# Side-chain edits in a nanobody against a Nitrospina purine pyrophosphatase

The surface considered here is a short strand, its flanking loops and parts of nearby helices on a RdgB/HAM1-family non-canonical purine NTP pyrophosphatase from Nitrospina sp. All structures and binding changes are computed predictions, not measurements.

Target sequence: MLDQFKFVTGNPNKAREVGEILNLPIDFVQVADLFEVQSPDLDVVVRHKAQQAYESLQYPVMVEDSGLLFHAWNGLPGALVKWFEESVGCEGMLKMMEGFVERGATAMCYFAVYDGCNMKIARGQVRGTLSNRMRGKNGFGWDVIFIPEGHEKTYGELSSKDKNTISHRRRALEELKLILK

Starting nanobody: DVQLVESGGGLVQAGGSLRLSCAASGFTFSKSFMYWGRQAPGKGREWVSGITLSGGFKAYASSVKGRFTISRDNAKNTLYLQMNNLKPEDTALYYCVKSDIFVGRNTFSDSFPDYWGQGTQVTVSS

Structure prediction before any mutation:
């Protein structure tokens, strides 16, 4: 199913999680100097990334973009969350939230597949809340501050197996399976 | 012009160790994926190991995993291969390889467009 695509990602953790979810070894490809659009909107980012990856490889691609949407910030940082992680860290993001009563957040994952002619988008999201402090040692990125709805633990406190049964990435992959049928 | 100069090869007895180096110039080393390849006598070129831009991810052929360690020093524009517990089957001409594409699998499936050095000979005697 996905073996017809090259999975282009700068983050090996994303490829590892995809492989764990699908219970298959998943290759990834990185392209040096791949041009990427910067936007809070995952749809804009993932579509452009798919086009650029295809142009570079001249072969069908799959790409991914993930984001964390703070409800109090009207969906920011969204796809720009990596900039916040690198600039202020998870601790900094939580400190910036101290002035807000609303602590709802949504984790989002978009996959795009593109063969040069047709682009298809699969989406997954998980509603939840921001924790009061960083918790957990598992996962990557902002996993230590995101508590998925229906759970008391952050993604960072869940095992990889438990995270992968409920995550935004799993939900996006399930949709991708349906649209690739 | 891209230049890749390998060194550190030689004759070693089985079970021994060697450290290969590759001095790189003519491009931005820190923005290039790097690989080691090898070619045994009478055989095609074989992918050995690869490393991402920062060194945050490293991949190895199954035949060398656990014995070989790839590393890079972006400040010195140098790629390394530490080879331990060498076997006669490791005898080959070892190449430093530059690429704009990194493949997580143990292959050169997209050998487009790769630059290869001249190689350094490693000979493992039994």
């Amino acid at each position: 199913m996905l073996d017809q695509f090259k999975f282009v990602t700068g983050n090996p953790n994303k490829a590892r999680e995809v492989g764990e979810i699908l219970n298959l070894p998943i290759d990834f490809v990185q392209v040096a100097d791949l041009f990427e659009v910067q936007s809070p909107d995952l749809d804009v980012v993932v579509r452009h990334k798919a086009q650029q990856a295809y142009e570079s490889l001249q072969y069908p691609v799959m790409v991914e973009d993930s984001g964390l949407l703070f409800h109090a910030w009207n969906g920011l940082p969204g796809a720009l969350v990596k900039w916040f992680e690198e600039s202020v860290g998870c601790e900094g993001m939580l400190k910036m939230m101290e002035g807000f009563v609303e602590r709802g957040a949504t984790a989002m994952c978009y996959f795009a597949v593109y063969d040069g002619c047709n682009m298809k988008i699969a989406r997954g999201q998980v509603r939840g809340t921001l924790s009061n402090r960083m918790r957990g040692k598992n996962g990557f990125g902002w996993d230590v501050i995101f508590i998925p709805e229906g759970h008391e633990k952050t993604y960072g406190e869940l095992s990889s197996k438990d995270k992968n049964t409920i995550s935004h990435r799993r939900r996006a992959l399930e949709e991708l399976k349906l649209i690739l049928k | 012009d891209v230049q890749l100069v390998e060194s550190g090869g030689g004759l070693v007895q089985a079970g021994g160790s060697l450290r290969l180096s590759c001095a790189a110039s003519g491009f931005t080393f820190s923005k290039s994926f790097m690989y080691w390849g090898r070619q045994a006598p009478g055989k095609g070129r074989e992918w050995v190991s690869g490393i991402t831009l920062s060194g945050g991810f490293k991949a190895y052929a199954s035949s060398v995993k656990g014995r070989f360690t790839i590393s890079r020093d972006n400040a010195k524009n140098t790629l390394y291969l530490q080879m331990n517990n060498l076997k006669p089957e490791d005898t080959a001409l070892y190449y430093c390889v530059k690429s704009d594409i990194f493949v997580g699998r143990n292959t050169f499936s997209d050998s487009f467009p790769d630059y290869w050095g001249q190689g350094t000979q490693v000979t493992v005697s039994s």

Residues are numbered sequentially along each chain, not by an antibody scheme. Every edit is in the binder, and each variant is built on and compared with the running best, initially the starting nanobody.

## F33W and V103T

With F33W in CDR1 and V103T in CDR3, the binder's predicted hold on the target loosens. Neither this variant nor the start docks convincingly, so contacts cannot explain the difference. The start remains the running best.

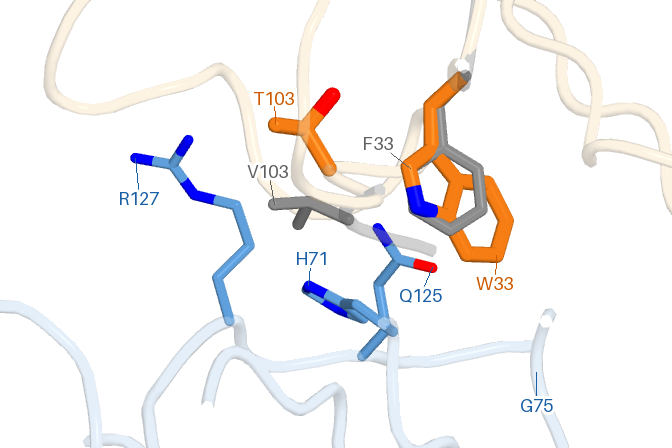
F33W and V103T near target His71, Gly75, Gln125 and Arg127, with the old binder overlaid on the new pose; old side chains are gray, new ones orange and target residues blue. Dashes in these pictures mark polar contacts in a single prediction; the text follows the consensus of the predictions, so the two can differ.

## R105S

R105S, in CDR3, is predicted to make the binder bind far better. A well-defined pose emerges, with Ser105 hydrogen-bonding to target Asp27 through both backbone and side chain. Arginine could pair with aspartate in principle, but a short hydroxyl side chain seems to fit this loop better. The edit is kept.

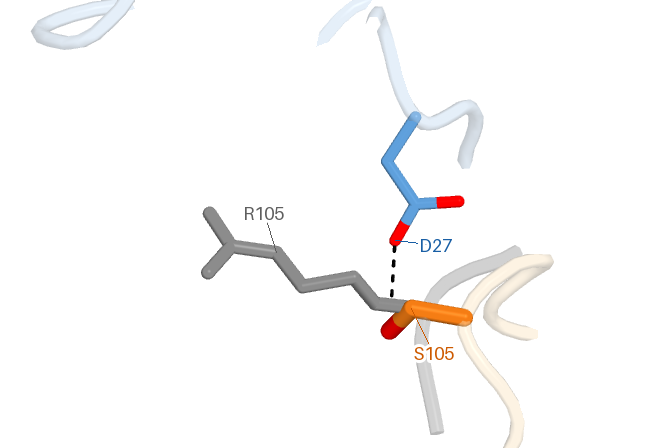
R105S beside target Asp27.

## F33H and V103W

F33H with V103W makes predicted binding much weaker. Binder Phe33 had rested against target Gln30, Val31 and Ala32, while Val103 grazed target Asp27 to Val29. The variant has no reliable pose and is discarded; histidine's polarity or tryptophan's bulk could be responsible.

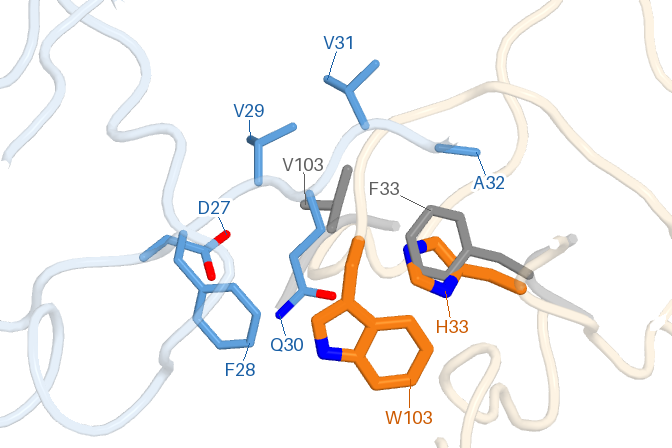
F33H and V103W overlaid on the earlier pose, along target Asp27 to Ala32.

## S105H

The model estimates that S105H diminishes binding. Histidine retains the backbone hydrogen bond to target Asp27, but its ring merely leans on that residue. Loss of the side-chain bond probably accounts for the decline, and serine stays.

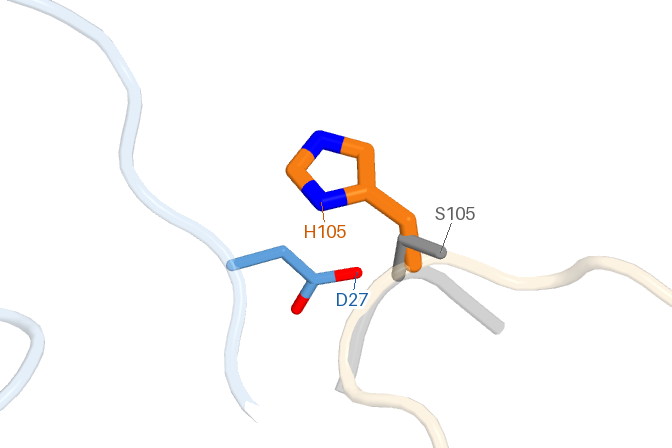
S105H beside target Asp27.

## F33W and F102T

The expected effect of F33W with F102T on affinity is strongly detrimental. Binder Phe102, in CDR3, had packed against target Phe28 and formed a backbone-to-backbone hydrogen bond with target Gln30. Threonine removes that ring while tryptophan enlarges the side chain facing target Gln30 to Ala32. Either could explain the loss of a stable pose, and neither is kept.

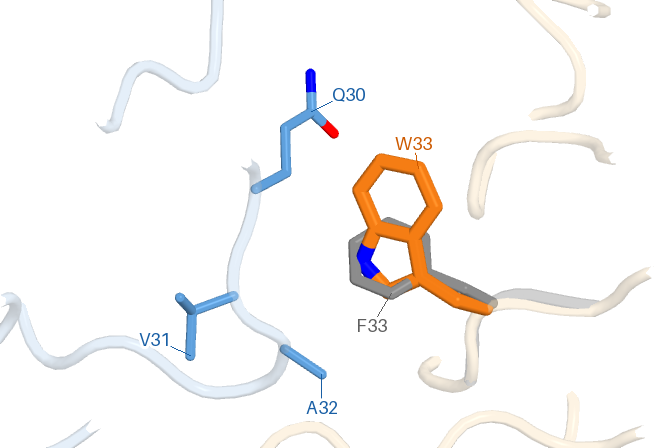
F33W overlaid on the earlier pose, with target Gln30, Val31 and Ala32.

## K31I and F112W

With K31I and F112W present, the modelled hold loosens greatly. Binder Lys31, in CDR1, had brushed target Ala32 and Asp33, and Phe112, in CDR3, had lain against the target's helical Leu57. The variant cannot be placed reliably, perhaps because it loses a positive charge near Asp33 or crowds Leu57. Both edits are dropped.

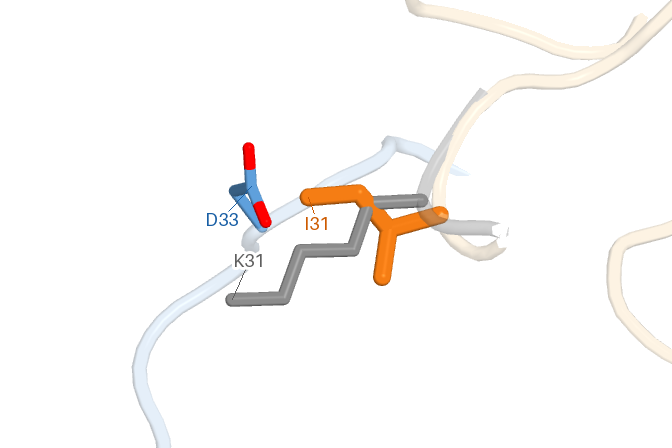
K31I overlaid on the earlier pose, near target Asp33.

## S105G and F112W

S105G with F112W is expected to make the binder bind worse. The pose shifts: Gly105 only skims target Asp27 and Phe28, binder Gly104 loses its bond to Asp27, and Trp112 finds no lasting replacement for the packing on target Leu57. With losses at both sites, neither edit can be singled out, and the running best stands.

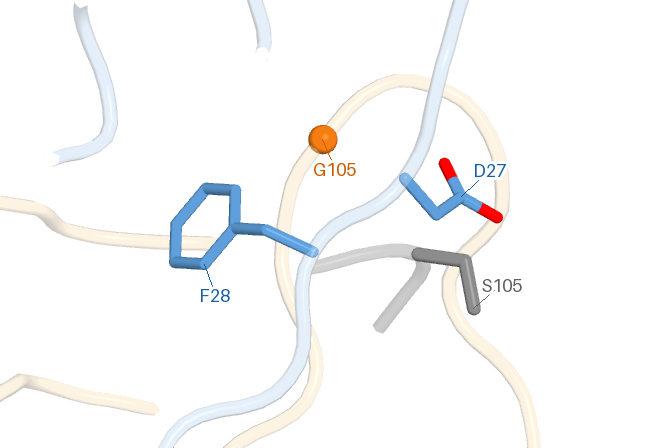
S105G near target Asp27 and Phe28, with the old binder overlaid on the new pose.

## K31M and S105Y

K31M with S105Y makes computed binding far weaker. No dependable pose remains, so the variant is set aside. Tyrosine's hydroxyl probably lies too far from the backbone to mimic serine's bond to target Asp27, although removing the binder's charge near target Asp33 may also contribute.

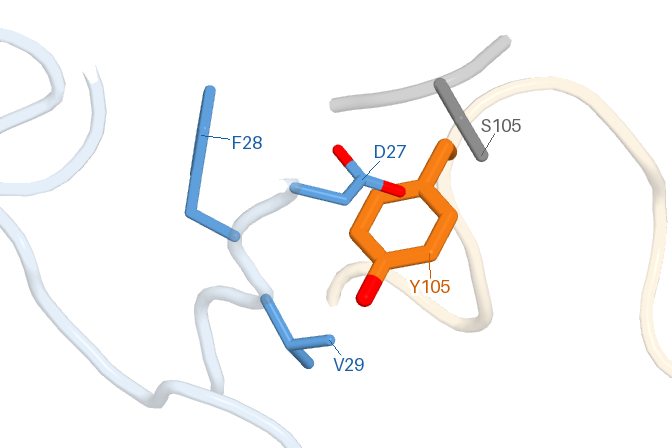
S105Y overlaid on the earlier pose, with target Asp27, Phe28 and Val29.

## S109D

The model estimates that S109D, in CDR3, boosts binding. Ser109 had no persistent contact, whereas aspartate just reaches target Lys6, in a loop. Attraction between opposite charges is a plausible cause, and the edit joins the running best.

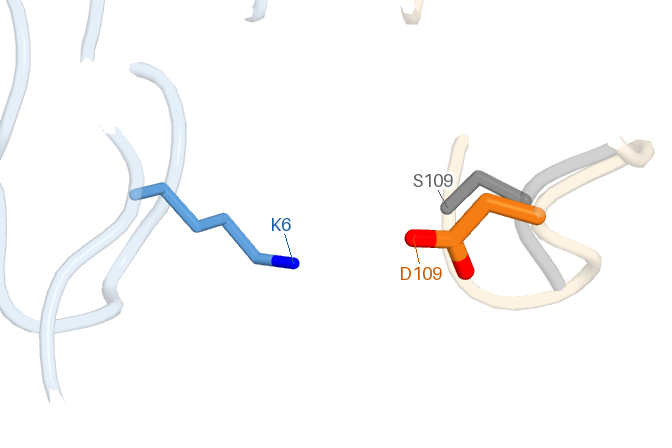
S109D near target Lys6.

## G104M

The predicted effect of G104M on affinity is severely detrimental. Binder Gly104, in CDR3, had used its backbone to hydrogen-bond with target Asp27 and the backbone of Phe28. Methionine leaves no convincing pose, suggesting that this close approach needs glycine's small size or conformational freedom. Glycine is retained.

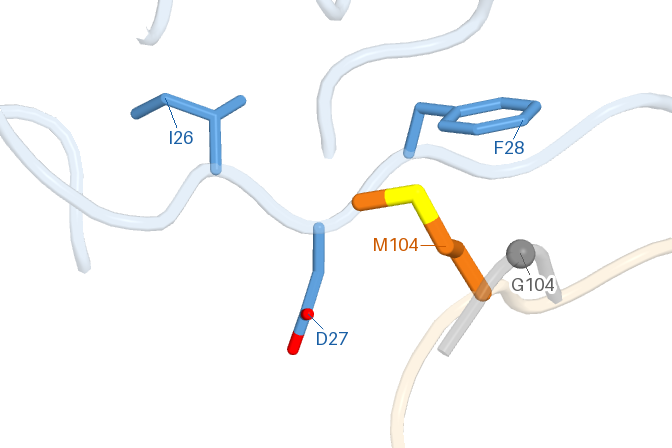
G104M beside target Ile26, Asp27 and Phe28.

## F57V and I101Y

Given F57V and I101Y, the predicted hold loosens sharply. Binder Phe57, in CDR2, had covered target Pro12 and Phe28, and Ile101, in CDR3, had packed against target Val31. One hydrophobic side chain shrinks as the other grows, and either change might explain why the pose becomes uncertain. Neither is carried forward.

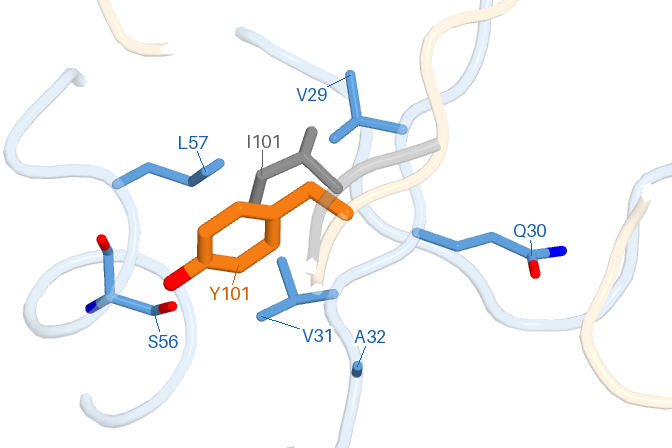
I101Y overlaid on the earlier pose, with target Val29 to Ala32, Ser56 and Leu57.

## F57Y and N106G

F57Y with N106G is predicted to make the binder bind better. Tyrosine preserves the aromatic packing on target Pro12 and Phe28, while CDR3 position 106 has no steady contact before or after. The contacts therefore do not explain the gain or assign it to one edit. Both are kept.

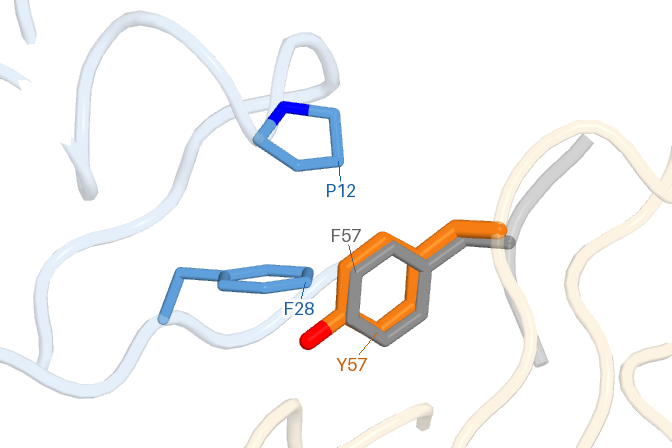
F57Y against target Pro12 and Phe28.

## F102P

F102P makes modelled binding much weaker. Proline lacks both the aromatic ring that met target Phe28 and a backbone amide hydrogen, and its rigidity may disturb the pairing with target Gln30. The pose is no longer reliable, and phenylalanine stays.

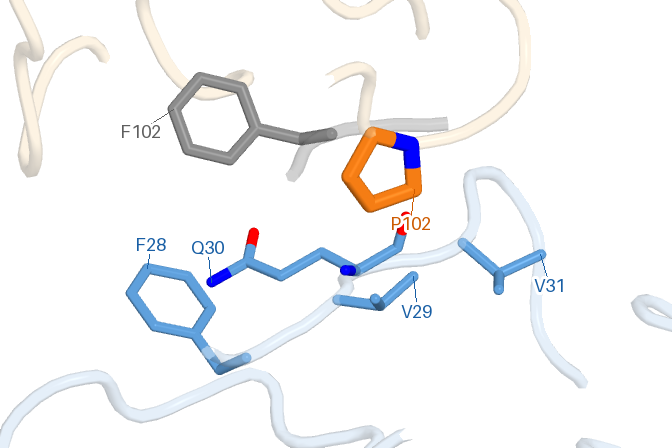
F102P overlaid on the earlier pose, along target Phe28 to Val31.

## Y57M

The model estimates that Y57M greatly diminishes binding. Methionine still touches target Pro12 and Phe28, so the contact partners alone do not explain the drop. A flat, rigid ring probably complements these cyclic side chains better than a flexible chain does. Tyrosine is retained.

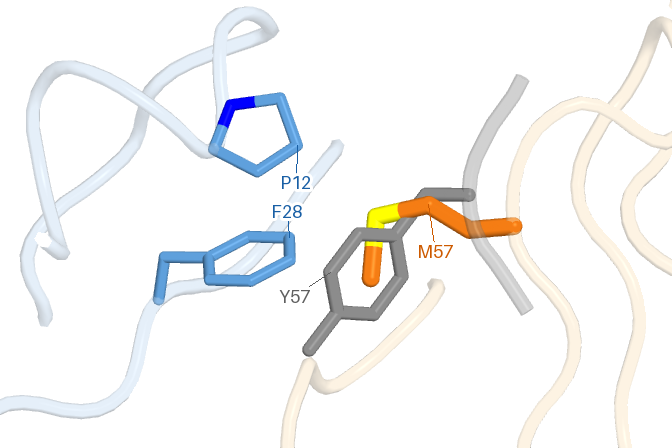
Y57M against target Pro12 and Phe28.

## D100N and T107G

The expected effect of D100N with T107G, both in CDR3, is beneficial to affinity. Asn100 keeps the backbone-to-backbone bond with target Ala32 and now also packs against it; position 107 remains without steady contact. Removing a negative charge near target Asp33 may help, as may a more flexible loop, but the edits are not separated. Both enter the running best.

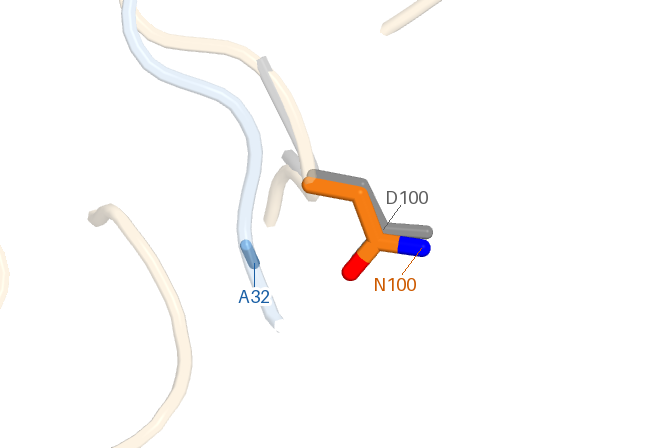
D100N beside target Ala32.

## T52D and S105E

With T52D and S105E, the computed hold loosens. CDR2 position 52 grazes target Gln30 either way. Glu105 keeps the backbone bond to target Asp27 but loses the side-chain bond and brings like charges together. The binder gains Phe102 packing on Gln30 and a Gly106 backbone bond to Asp27, apparently without compensating, and the variant is dropped.

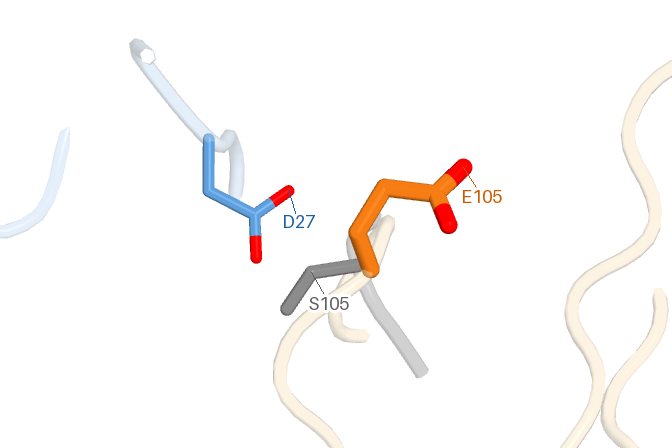
S105E beside target Asp27.

## The final design and the target's preferences

The best design overall carries F57Y, D100N, R105S, N106G, T107G and S109D. It has a confidently modelled interface and is predicted to bind far better than the start.

Final nanobody: DVQLVESGGGLVQAGGSLRLSCAASGFTFSKSFMYWGRQAPGKGREWVSGITLSGGYKAYASSVKGRFTISRDNAKNTLYLQMNNLKPEDTALYYCVKSNIFVGSGGFDDSFPDYWGQGTQVTVSS

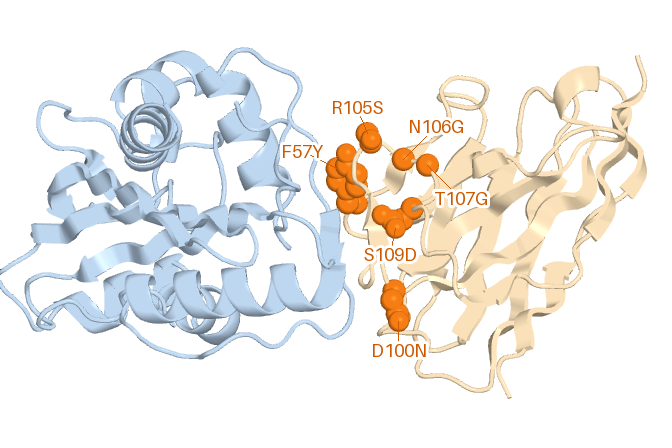
The final complex, with the target pale blue, the binder pale orange and side chains that differ from the start as orange spheres.

The predictions favor a CDR3 that runs along the target's strand and adjoining loops, with the backbones of binder Asn100, Phe102 and Gly104 bonding to target Ala32, Gln30 and Phe28, respectively. Target Asp27 is best met by glycine at binder position 104 and a small hydrogen-bond donor, serine, at 105. Aromatic side chains supply the packing: binder Tyr57 on target Pro12 and Phe28, Phe102 on Phe28, and Phe33 on Gln30 to Ala32, although position 33 is never edited alone. An acidic residue suits binder position 109, where aspartate forms a salt bridge with target Lys6 in the final model.

The predictions disfavor bulk at binder positions 104 and 105, proline at 102 and loss of the ring at 57. From paired edits, they also caution against an acid at 105 and tryptophan at 33 or 112.